# Fitting a nanobody to a nucleotidyltransferase domain

A phenylalanine, the second of an adjacent pair on a helix, stands out at this site on the target, a polymerase beta nucleotidyltransferase domain-containing protein. All structures and binding effects described here are computed predictions, not experimental measurements.

Target sequence: MYQTRRTNNQFSKRDEQDLKNFLPLLVKKYRPKKIILFGSRARGDANEKSDVDLVIVANLKVRFFKRIGMILDLYKGKRDLEPLVYTEVEFDKMIKEKRPFIEKVLKEGIILYENRYL

Starting nanobody: EVQLQASGGGLVRPGGSLRLSCAASGFTFSDYMMMWVRQAPGKGLEWVSAINDLVGDTSYADSVKGRFTISRDNAKNTLYLQMNSLKPEDTAVYYCAKDNLGPRIRGIDYWGQGTQVTVSS

The predicted pose of the binder on its target:
């Protein structure tokens, strides 16, 4: 299994530095399986004020909305972060059921990090 | 197409209760996170509450915690908001929405007319 991290080219130099600071902290603390950027920054139509929209696949043993708060507590960037955190089981279920939200994320999303185990 | 119609508003005195309903059609209701938002006179939209589609977890704005309860009935394609201990500050048009991210509102999409809630002595 190998992790992959990509810098999104839809970010300013400052926004890119904020992500460089944040993503390693997120990976170290919560050990996600995958981090996907989606929304306007993934599509290439973001502006300076656009949110940073993330889907994070991590097996956090807390209720859904608490996970969001945990991620936001790590984030020190200038732009508003919009994280959604799913367990692997939840993420796989959405894919199997072809839920419109996750199909959109997979279609337009940019993988910022992936931990692949064999 | 997607239709979201909120109802159940009205005039109540402070301390009163109301239950709002949101009838949904034009999409698979159970696949989406649902939210209530409100707009007070002369103000912008305020996120009120959200309910997750996968596990049914809920979240509330601090201003309504302990007083409001969001729920959904996927068999009836209906979202609910039980509002107890109403205050004058709760006076607003209430809308239901889908596909918004997290507990904060950004670029919210809502359909149909909202329902007016007026809390006045």
């Amino acid at each position: 299994m190998y992790q992959t991290r990509r810098t999104n080219n839809q970010f300013s130099k400052r926004d890119e530095q904020d992500l460089k600071n944040f993503l390693p902290l997120l990976v170290k603390k919560y050990r996600p399986k995958k981090i996907i950027l989606f929304g306007s920054r993934a599509r290439g139509d973001a502006n300076e004020k656009s949110d940073v929209d993330l889907v994070i696949v991590a097996n956090l043993k807390v209720r859904f909305f608490k996970r969001i708060g945990m991620i936001l507590d790590l984030y020190k960037g200038k732009r508003d972060l919009e994280p959604l955190v799913y367990t692997e089981v939840e993420f796989d279920k959405m894919i199997k059921e072809k839920r419109p939200f996750i199909e959109k994320v997979l279609k337009e999303g940019i993988i910022l990090y992936e931990n692949r185990y064999l | 197409e997607v239709q979201l119609q909120a109802s159940g508003g009205g005039l109540v005195r402070p301390g009163g209760s109301l239950r709002l309903s949101c009838a949904a059609s034009g999409f698979t209701f159970s696949d989406y996170m649902m939210m209530w938002v409100r707009q007070a006179p002369g103000k912008g939209l305020e996120w009120v509450s959200a309910i997750n589609d996968l596990v049914g977890d809920t979240s509330y704005a601090d201003s309504v915690k302990g007083r409001f309860t969001i729920s959904r009935d996927n068999a009836k394609n209906t979202l609910y908001l039980q509002m107890n201990s109403l205050k004058p500050e709760d006076t607003a048009v209430y809308y239901c929405a889908k596909d918004n991210l997290g507990p904060r509102i950004r670029g919210i999409d809502y359909w149909g007319q909202g329902t007016q809630v007026t809390v006045s002595s």

Numbering runs sequentially along each chain, without an antibody scheme. That phenylalanine, target Phe65, starts against binder Met33 in the CDR1 loop and several CDR2 residues, while CDR3 reaches target Phe38 and Asp51. Each design is built on and compared with the reference, the best design so far.

## Design 1

What happens on changing binder aspartate 31 to glycine and aspartate 53 to asparagine?

Prediction: The pair is predicted to impair binding and is dropped. Both aspartates, in CDR1 and CDR2, form salt bridges with target Arg99. The variant cannot be placed reliably, so losing that attraction is only a plausible cause.

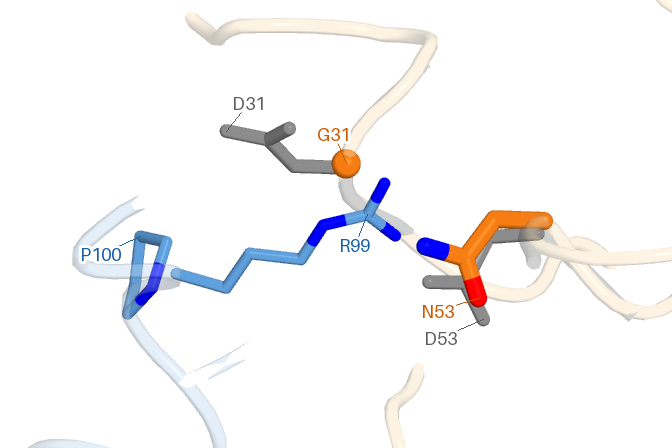
Aspartate 31 to glycine and aspartate 53 to asparagine are overlaid on the reference pose, with old side chains gray, new ones orange, and target Arg99 and Pro100 blue. Only one of the repeated predictions is pictured each time, with dashes for its possible hydrogen bonds; the discussion ignores those that don't recur across predictions.

## Design 2

What follows from changing alanine 50 to glycine and isoleucine 51 to threonine in CDR2?

Prediction: These replacements are predicted to be neutral, so the reference stays. Gly50 only grazes target Phe65, where alanine's methyl group rested. Binder Asp53 loses its salt bridge, but new packing by Val55 against target Phe64, Tyr86 and Glu90 may compensate.

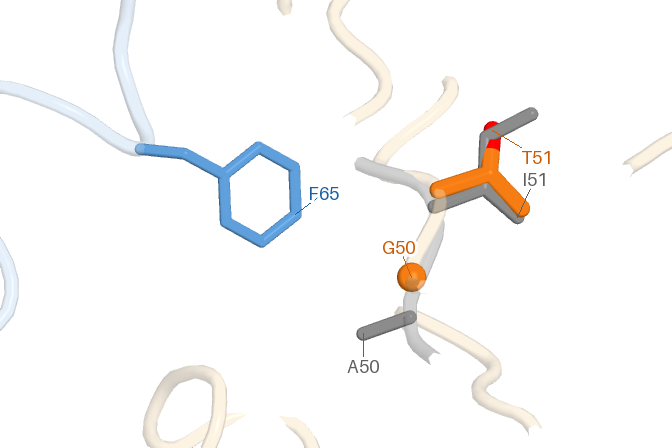
Alanine 50 to glycine and isoleucine 51 to threonine appear beside target Phe65.

## Design 3

How does the binder respond to changing tyrosine 32 to serine and leucine 54 to valine?

Prediction: Predicted binding is about the same, and neither is kept. Ser32 gives up tyrosine's contact with target Pro100. The shorter Val54 retains target Met94 but trades Tyr86 and Glu90 for Arg99. A new hydrogen bond from binder Asp31 to the target's Phe101 backbone may offset the losses.

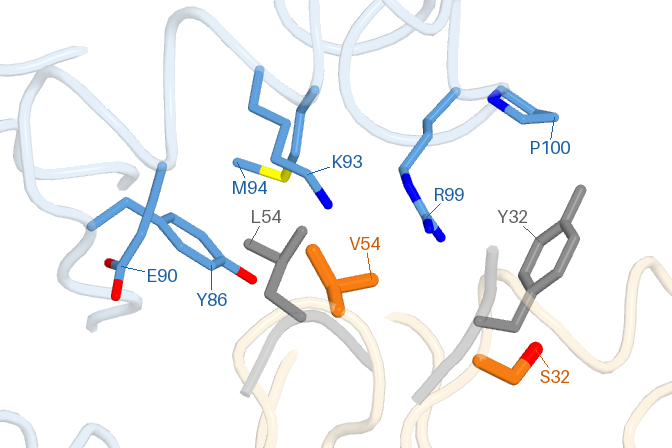
Tyrosine 32 to serine and leucine 54 to valine are shown with target Tyr86, Glu90, Met94, Arg99 and Pro100.

## Design 4

What about binder aspartate 31 to phenylalanine and asparagine 52 to aspartate?

Prediction: Predicted binding is stronger, making this the reference. Asp31 paired with target Arg99 but sat near the negative Glu97. Phe31 lies against both and Pro100, so packing without repulsion may outweigh the lost salt bridge. Asp52 keeps asparagine's contacts with target Phe64 and Phe65 and could also contribute.

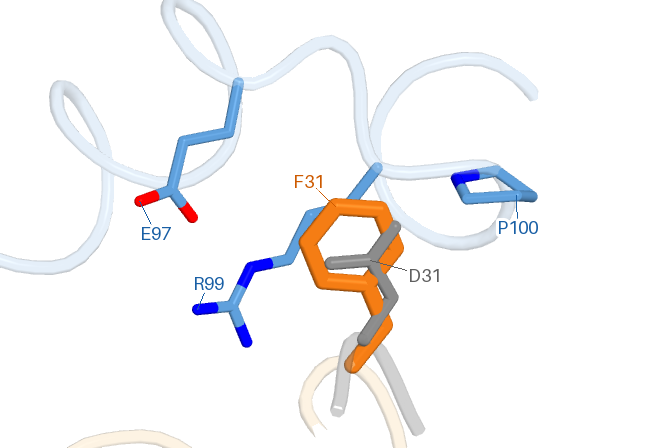
Aspartate 31 to phenylalanine is shown with target Glu97, Arg99 and Pro100.

## Design 5

What comes of changing binder phenylalanine 31 to tryptophan and arginine 106 to tyrosine?

Prediction: The combination is predicted to be strongly deleterious and is discarded. Phe31 covers target Glu97, Arg99 and Pro100, while Arg106 in CDR3 forms salt bridges with target Asp51 and Glu82. Uncharged tyrosine cannot replace those bridges, though without a dependable pose the cause is uncertain.

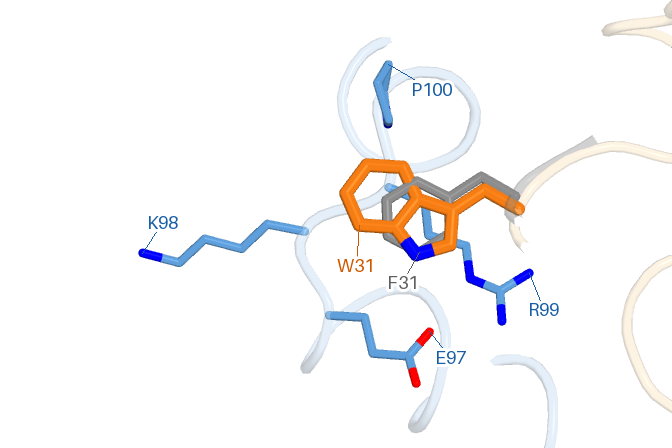
Phenylalanine 31 to tryptophan appears with target Glu97, Lys98, Arg99 and Pro100.

## Design 6

What happens on changing leucine 101 to glycine and glycine 102 to alanine in CDR3?

Prediction: The pair is predicted to be neutral, and the reference stands. Leu101 only brushes target Phe38, Leu84 and Phe101 in this reference, so removing its side chain may cost little. Ala102 makes no lasting contact, while binder Pro103 gains packing against target Leu84.

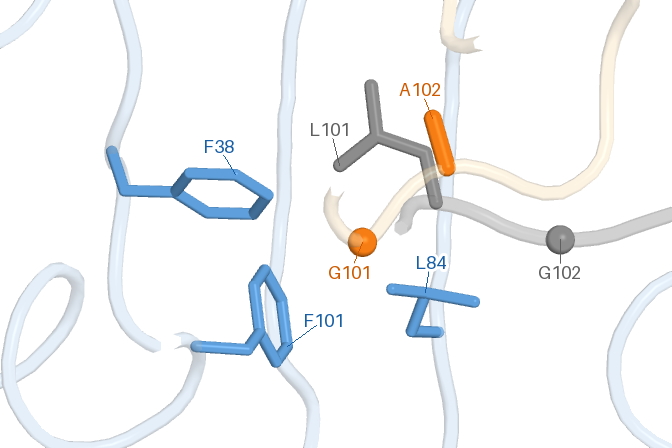
Leucine 101 to glycine and glycine 102 to alanine are drawn with target Phe38, Leu84 and Phe101.

## Design 7

How do binder methionine 33 to serine and aspartate 57 to glutamine fare?

Prediction: Predicted binding is much weaker, and neither is kept. Met33 rests on target Phe65. Asp57 forms a salt bridge with target Arg63 and hydrogen bonds with the backbone of Phe64 and Phe65. Longer, uncharged glutamine probably suits this arrangement poorly, although no reliable pose emerges.

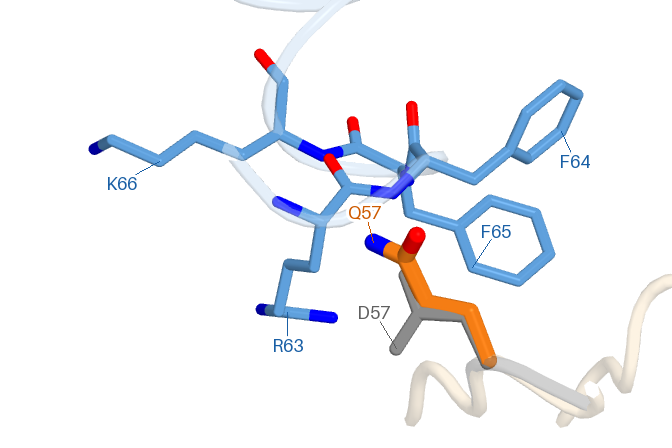
Aspartate 57 to glutamine is overlaid on the reference pose beside target Arg63, Phe64, Phe65 and Lys66.

## Design 8

What about binder tyrosine 32 to leucine with aspartate 57 to glycine?

Prediction: This pair is predicted to impair binding severely and is dropped. Its placement is uncertain. Tyr32 only skims target Pro100 in the reference, so suspicion falls more on Gly57, which has no carboxylate to offer target Arg63 or the neighboring backbone.

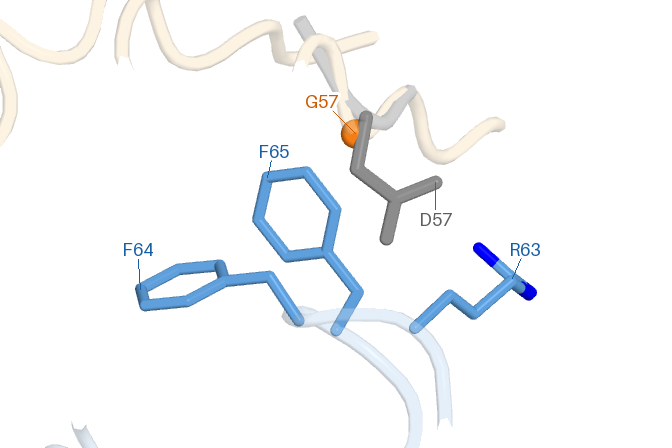
Aspartate 57 to glycine is overlaid on the reference pose near target Arg63, Phe64 and Phe65.

## Design 9

What if binder tyrosine 32 to leucine accompanies asparagine 100 to isoleucine?

Prediction: Predicted binding is far weaker, so the reference stays. Tyr32 and Asn100 only graze target Pro100 and Phe101, respectively, and the variant has no trustworthy pose. The contacts do not explain this loss, and Leu32 may have mattered in Design 8 too.

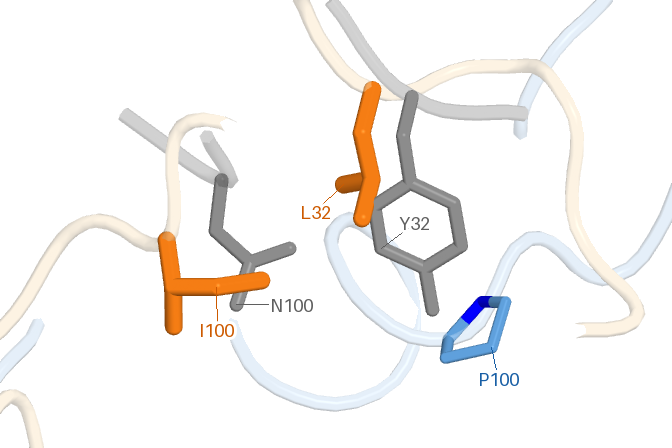
Tyrosine 32 to leucine and asparagine 100 to isoleucine are overlaid on the reference pose near target Pro100.

## Design 10

What follows from changing leucine 101 to phenylalanine and arginine 106 to leucine in CDR3?

Prediction: The replacements are predicted to be deleterious and are discarded. The new ring meets the target's own Phe101, but Leu106 loses arginine's salt bridges with target Asp51 and Glu82. The added packing apparently cannot make up for the lost charge pairing.

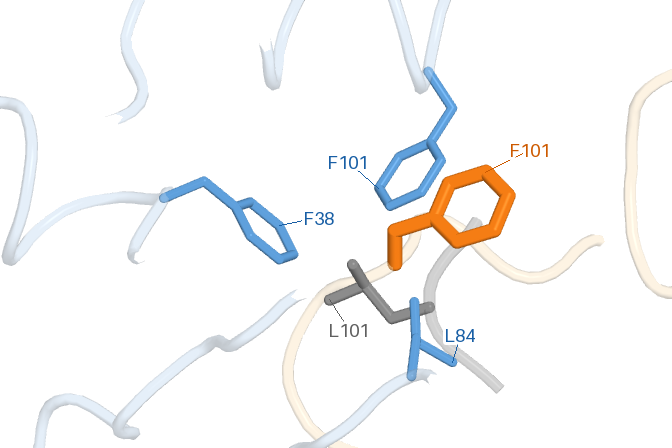
Leucine 101 to phenylalanine appears with target Phe38, Leu84 and Phe101.

## Design 11

How does the binder respond to changing serine 30 to arginine and valine 55 to threonine?

Prediction: Together they are predicted to improve binding greatly, giving a new reference. Thr55 settles against target Phe64, whereas valine only brushed Glu90. Arg30 brings positive charge near target Arg99, which hardly explains a gain. The benefit may come from a shifted pose, which sets binder Tyr32 against target Pro100 and binder Leu54 against target Lys93 and Arg99.

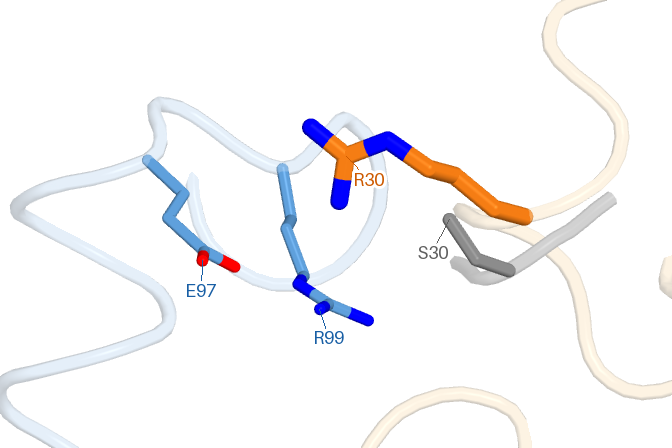
Serine 30 to arginine is shown with target Glu97 and Arg99.

## Design 12

What comes of changing binder serine 59 to proline and glycine 102 to arginine?

Prediction: Predicted binding is much weaker, and both are dropped. Pro59 still meets target Phe65, but Arg102 loses glycine's light contacts with target Phe38 and Lys104. The pose shifts, separating binder Asp52 from target Phe64 and Phe65. Both replacements restrict backbone freedom, which may disturb the loops.

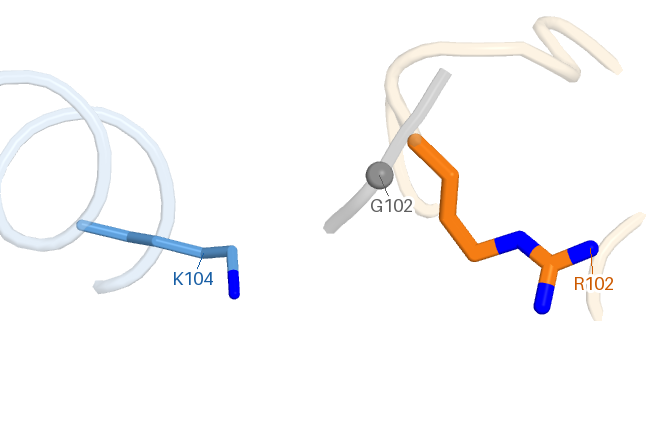
Glycine 102 to arginine is drawn with target Lys104.

## Design 13

What about binder tyrosine 32 to arginine and arginine 104 to lysine?

Prediction: The pair is predicted to be strongly deleterious and is not kept. Tyr32 rests on target Pro100, while Arg104 lies against target Leu84 and Phe101 and hydrogen bonds to Tyr86. Lysine keeps the charge but lacks arginine's flat guanidinium group. Either loss could matter, as the variant's pose is unresolved.

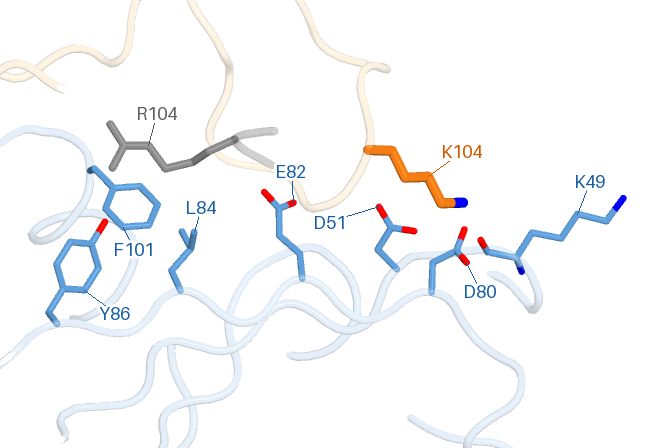
Arginine 104 to lysine is overlaid on the reference pose near target Glu82, Leu84, Tyr86 and Phe101.

## Design 14

What if binder phenylalanine 31 to tryptophan accompanies arginine 106 to glycine?

Prediction: This is predicted to impair binding greatly, so the reference stands. Trp31 keeps phenylalanine's contacts with target Arg99 and Pro100, but Gly106 forfeits salt bridges with target Asp51 and Asp80, and the pose shifts. Lost charge is a likely cause, though the larger ring may contribute.

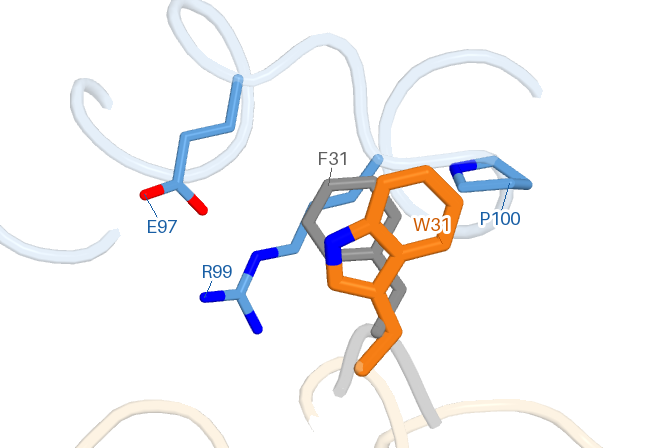
Phenylalanine 31 to tryptophan appears beside target Glu97, Arg99 and Pro100.

## Design 15

How do binder tyrosine 32 to serine and aspartate 57 to threonine fare?

Prediction: Predicted binding is far weaker, and neither is kept. No dependable pose emerges. Serine removes the ring resting on target Pro100 but was tolerated in Design 3. That points tentatively to Thr57, which cannot form aspartate's salt bridge with target Arg63.

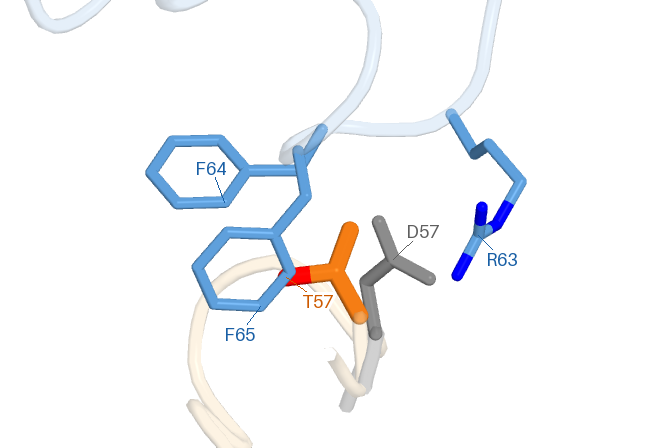
Aspartate 57 to threonine is overlaid on the reference pose beside target Arg63, Phe64 and Phe65.

## Design 16

What happens on changing binder arginine 30 to glutamine and leucine 101 to tryptophan?

Prediction: The combination is predicted to be deleterious and is dropped. Gln30 removes the like charge near target Arg99. Trp101 retains target Pro100 and Phe101 but loses a backbone hydrogen bond to Lys104. Its bulk may displace binder Arg104, which lets go of target Tyr86 and Phe101.

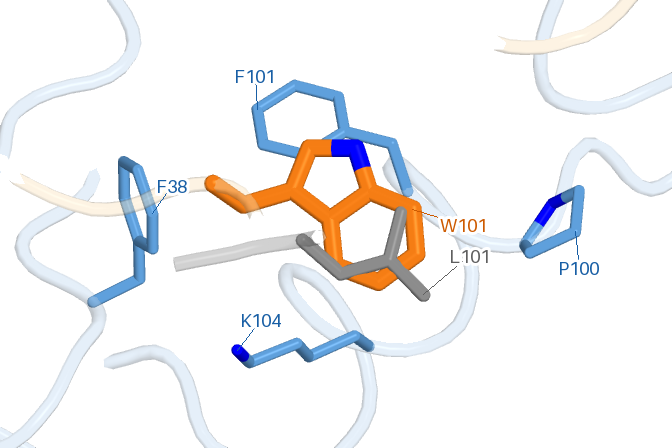
Leucine 101 to tryptophan is shown with target Phe38, Pro100, Phe101 and Lys104.

## Design 17

What follows from changing binder tyrosine 32 to valine and arginine 106 to asparagine?

Prediction: Predicted binding is weaker, so the reference stays. Val32 loses the contact with target Pro100. Asn106 merely brushes target Glu82, where arginine paired with Asp51 and Asp80. Lost packing and lost charge may both contribute.

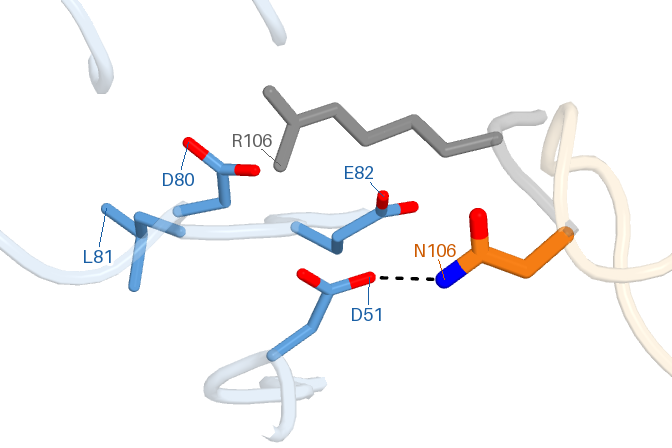
Arginine 106 to asparagine is drawn with target Asp51, Asp80, Leu81 and Glu82.

## Design 18

What about binder serine 59 to glutamate with aspartate 99 to serine?

Prediction: The pair is predicted to be beneficial and is carried forward. Glu59 keeps serine's contact with target Phe65 and adds a salt bridge with Arg63, a plausible source of the gain. Binder position 99 makes no lasting contact before or after, but may influence the shift in pose that brings binder Pro103 onto target Phe65.

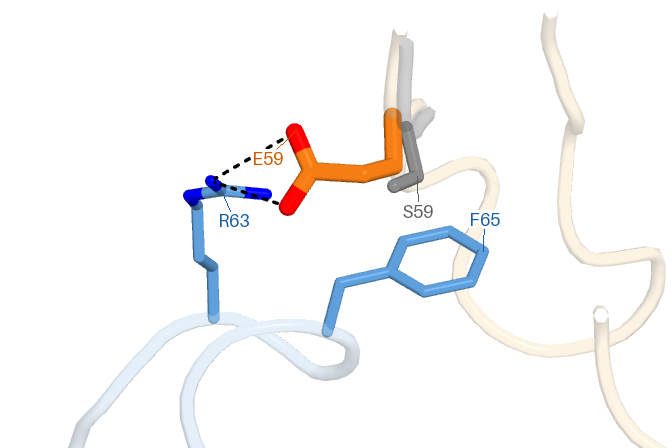
Serine 59 to glutamate appears beside target Arg63 and Phe65.

## The resulting nanobody

Design 18 is the best overall, with far stronger predicted binding than the start and a confidently modelled interface. It carries Arg30, Phe31, Asp52, Thr55, Glu59 and Ser99.

Final sequence: EVQLQASGGGLVRPGGSLRLSCAASGFTFRFYMMMWVRQAPGKGLEWVSAIDDLTGDTEYADSVKGRFTISRDNAKNTLYLQMNSLKPEDTAVYYCAKSNLGPRIRGIDYWGQGTQVTVSS

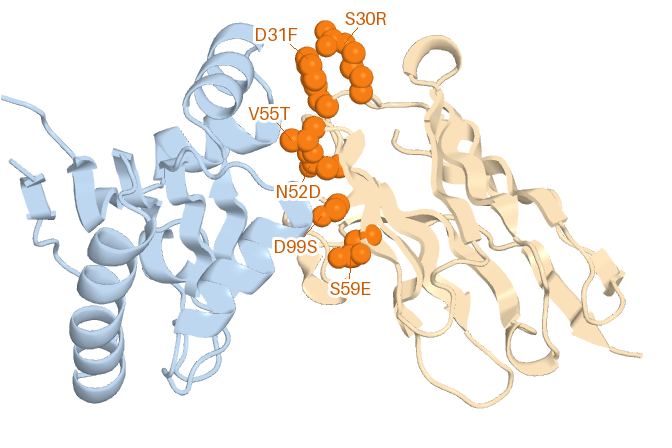
The final complex shows the target in pale blue and the binder in pale orange, with side chains that differ from the start as orange spheres.

## What this target wants from a binder

Because replacements come in pairs, preferences at single positions are inferences. The predictions favor surrounding target Phe64 and Phe65 with binder Met33, Pro103 and compact CDR2 side chains at 50, 52 and 55. They also favor rings at binder 31 and 32 against target Pro100, and an aliphatic residue at 54 against target Met94.

Charge pairing frames this packing. Acidic side chains at binder 57 and 59 suit target Arg63, binder Asp53 suits target Arg99, and binder Arg104 and Arg106 suit the target's acidic Glu82, Asp51 and Asp53.

Every design replacing binder Asp57 or Arg106 has weaker predicted binding. More tentatively, the predictions disfavor tryptophan at binder 31, leucine at 32, proline at 59, aromatic bulk at 101 and arginine at 102.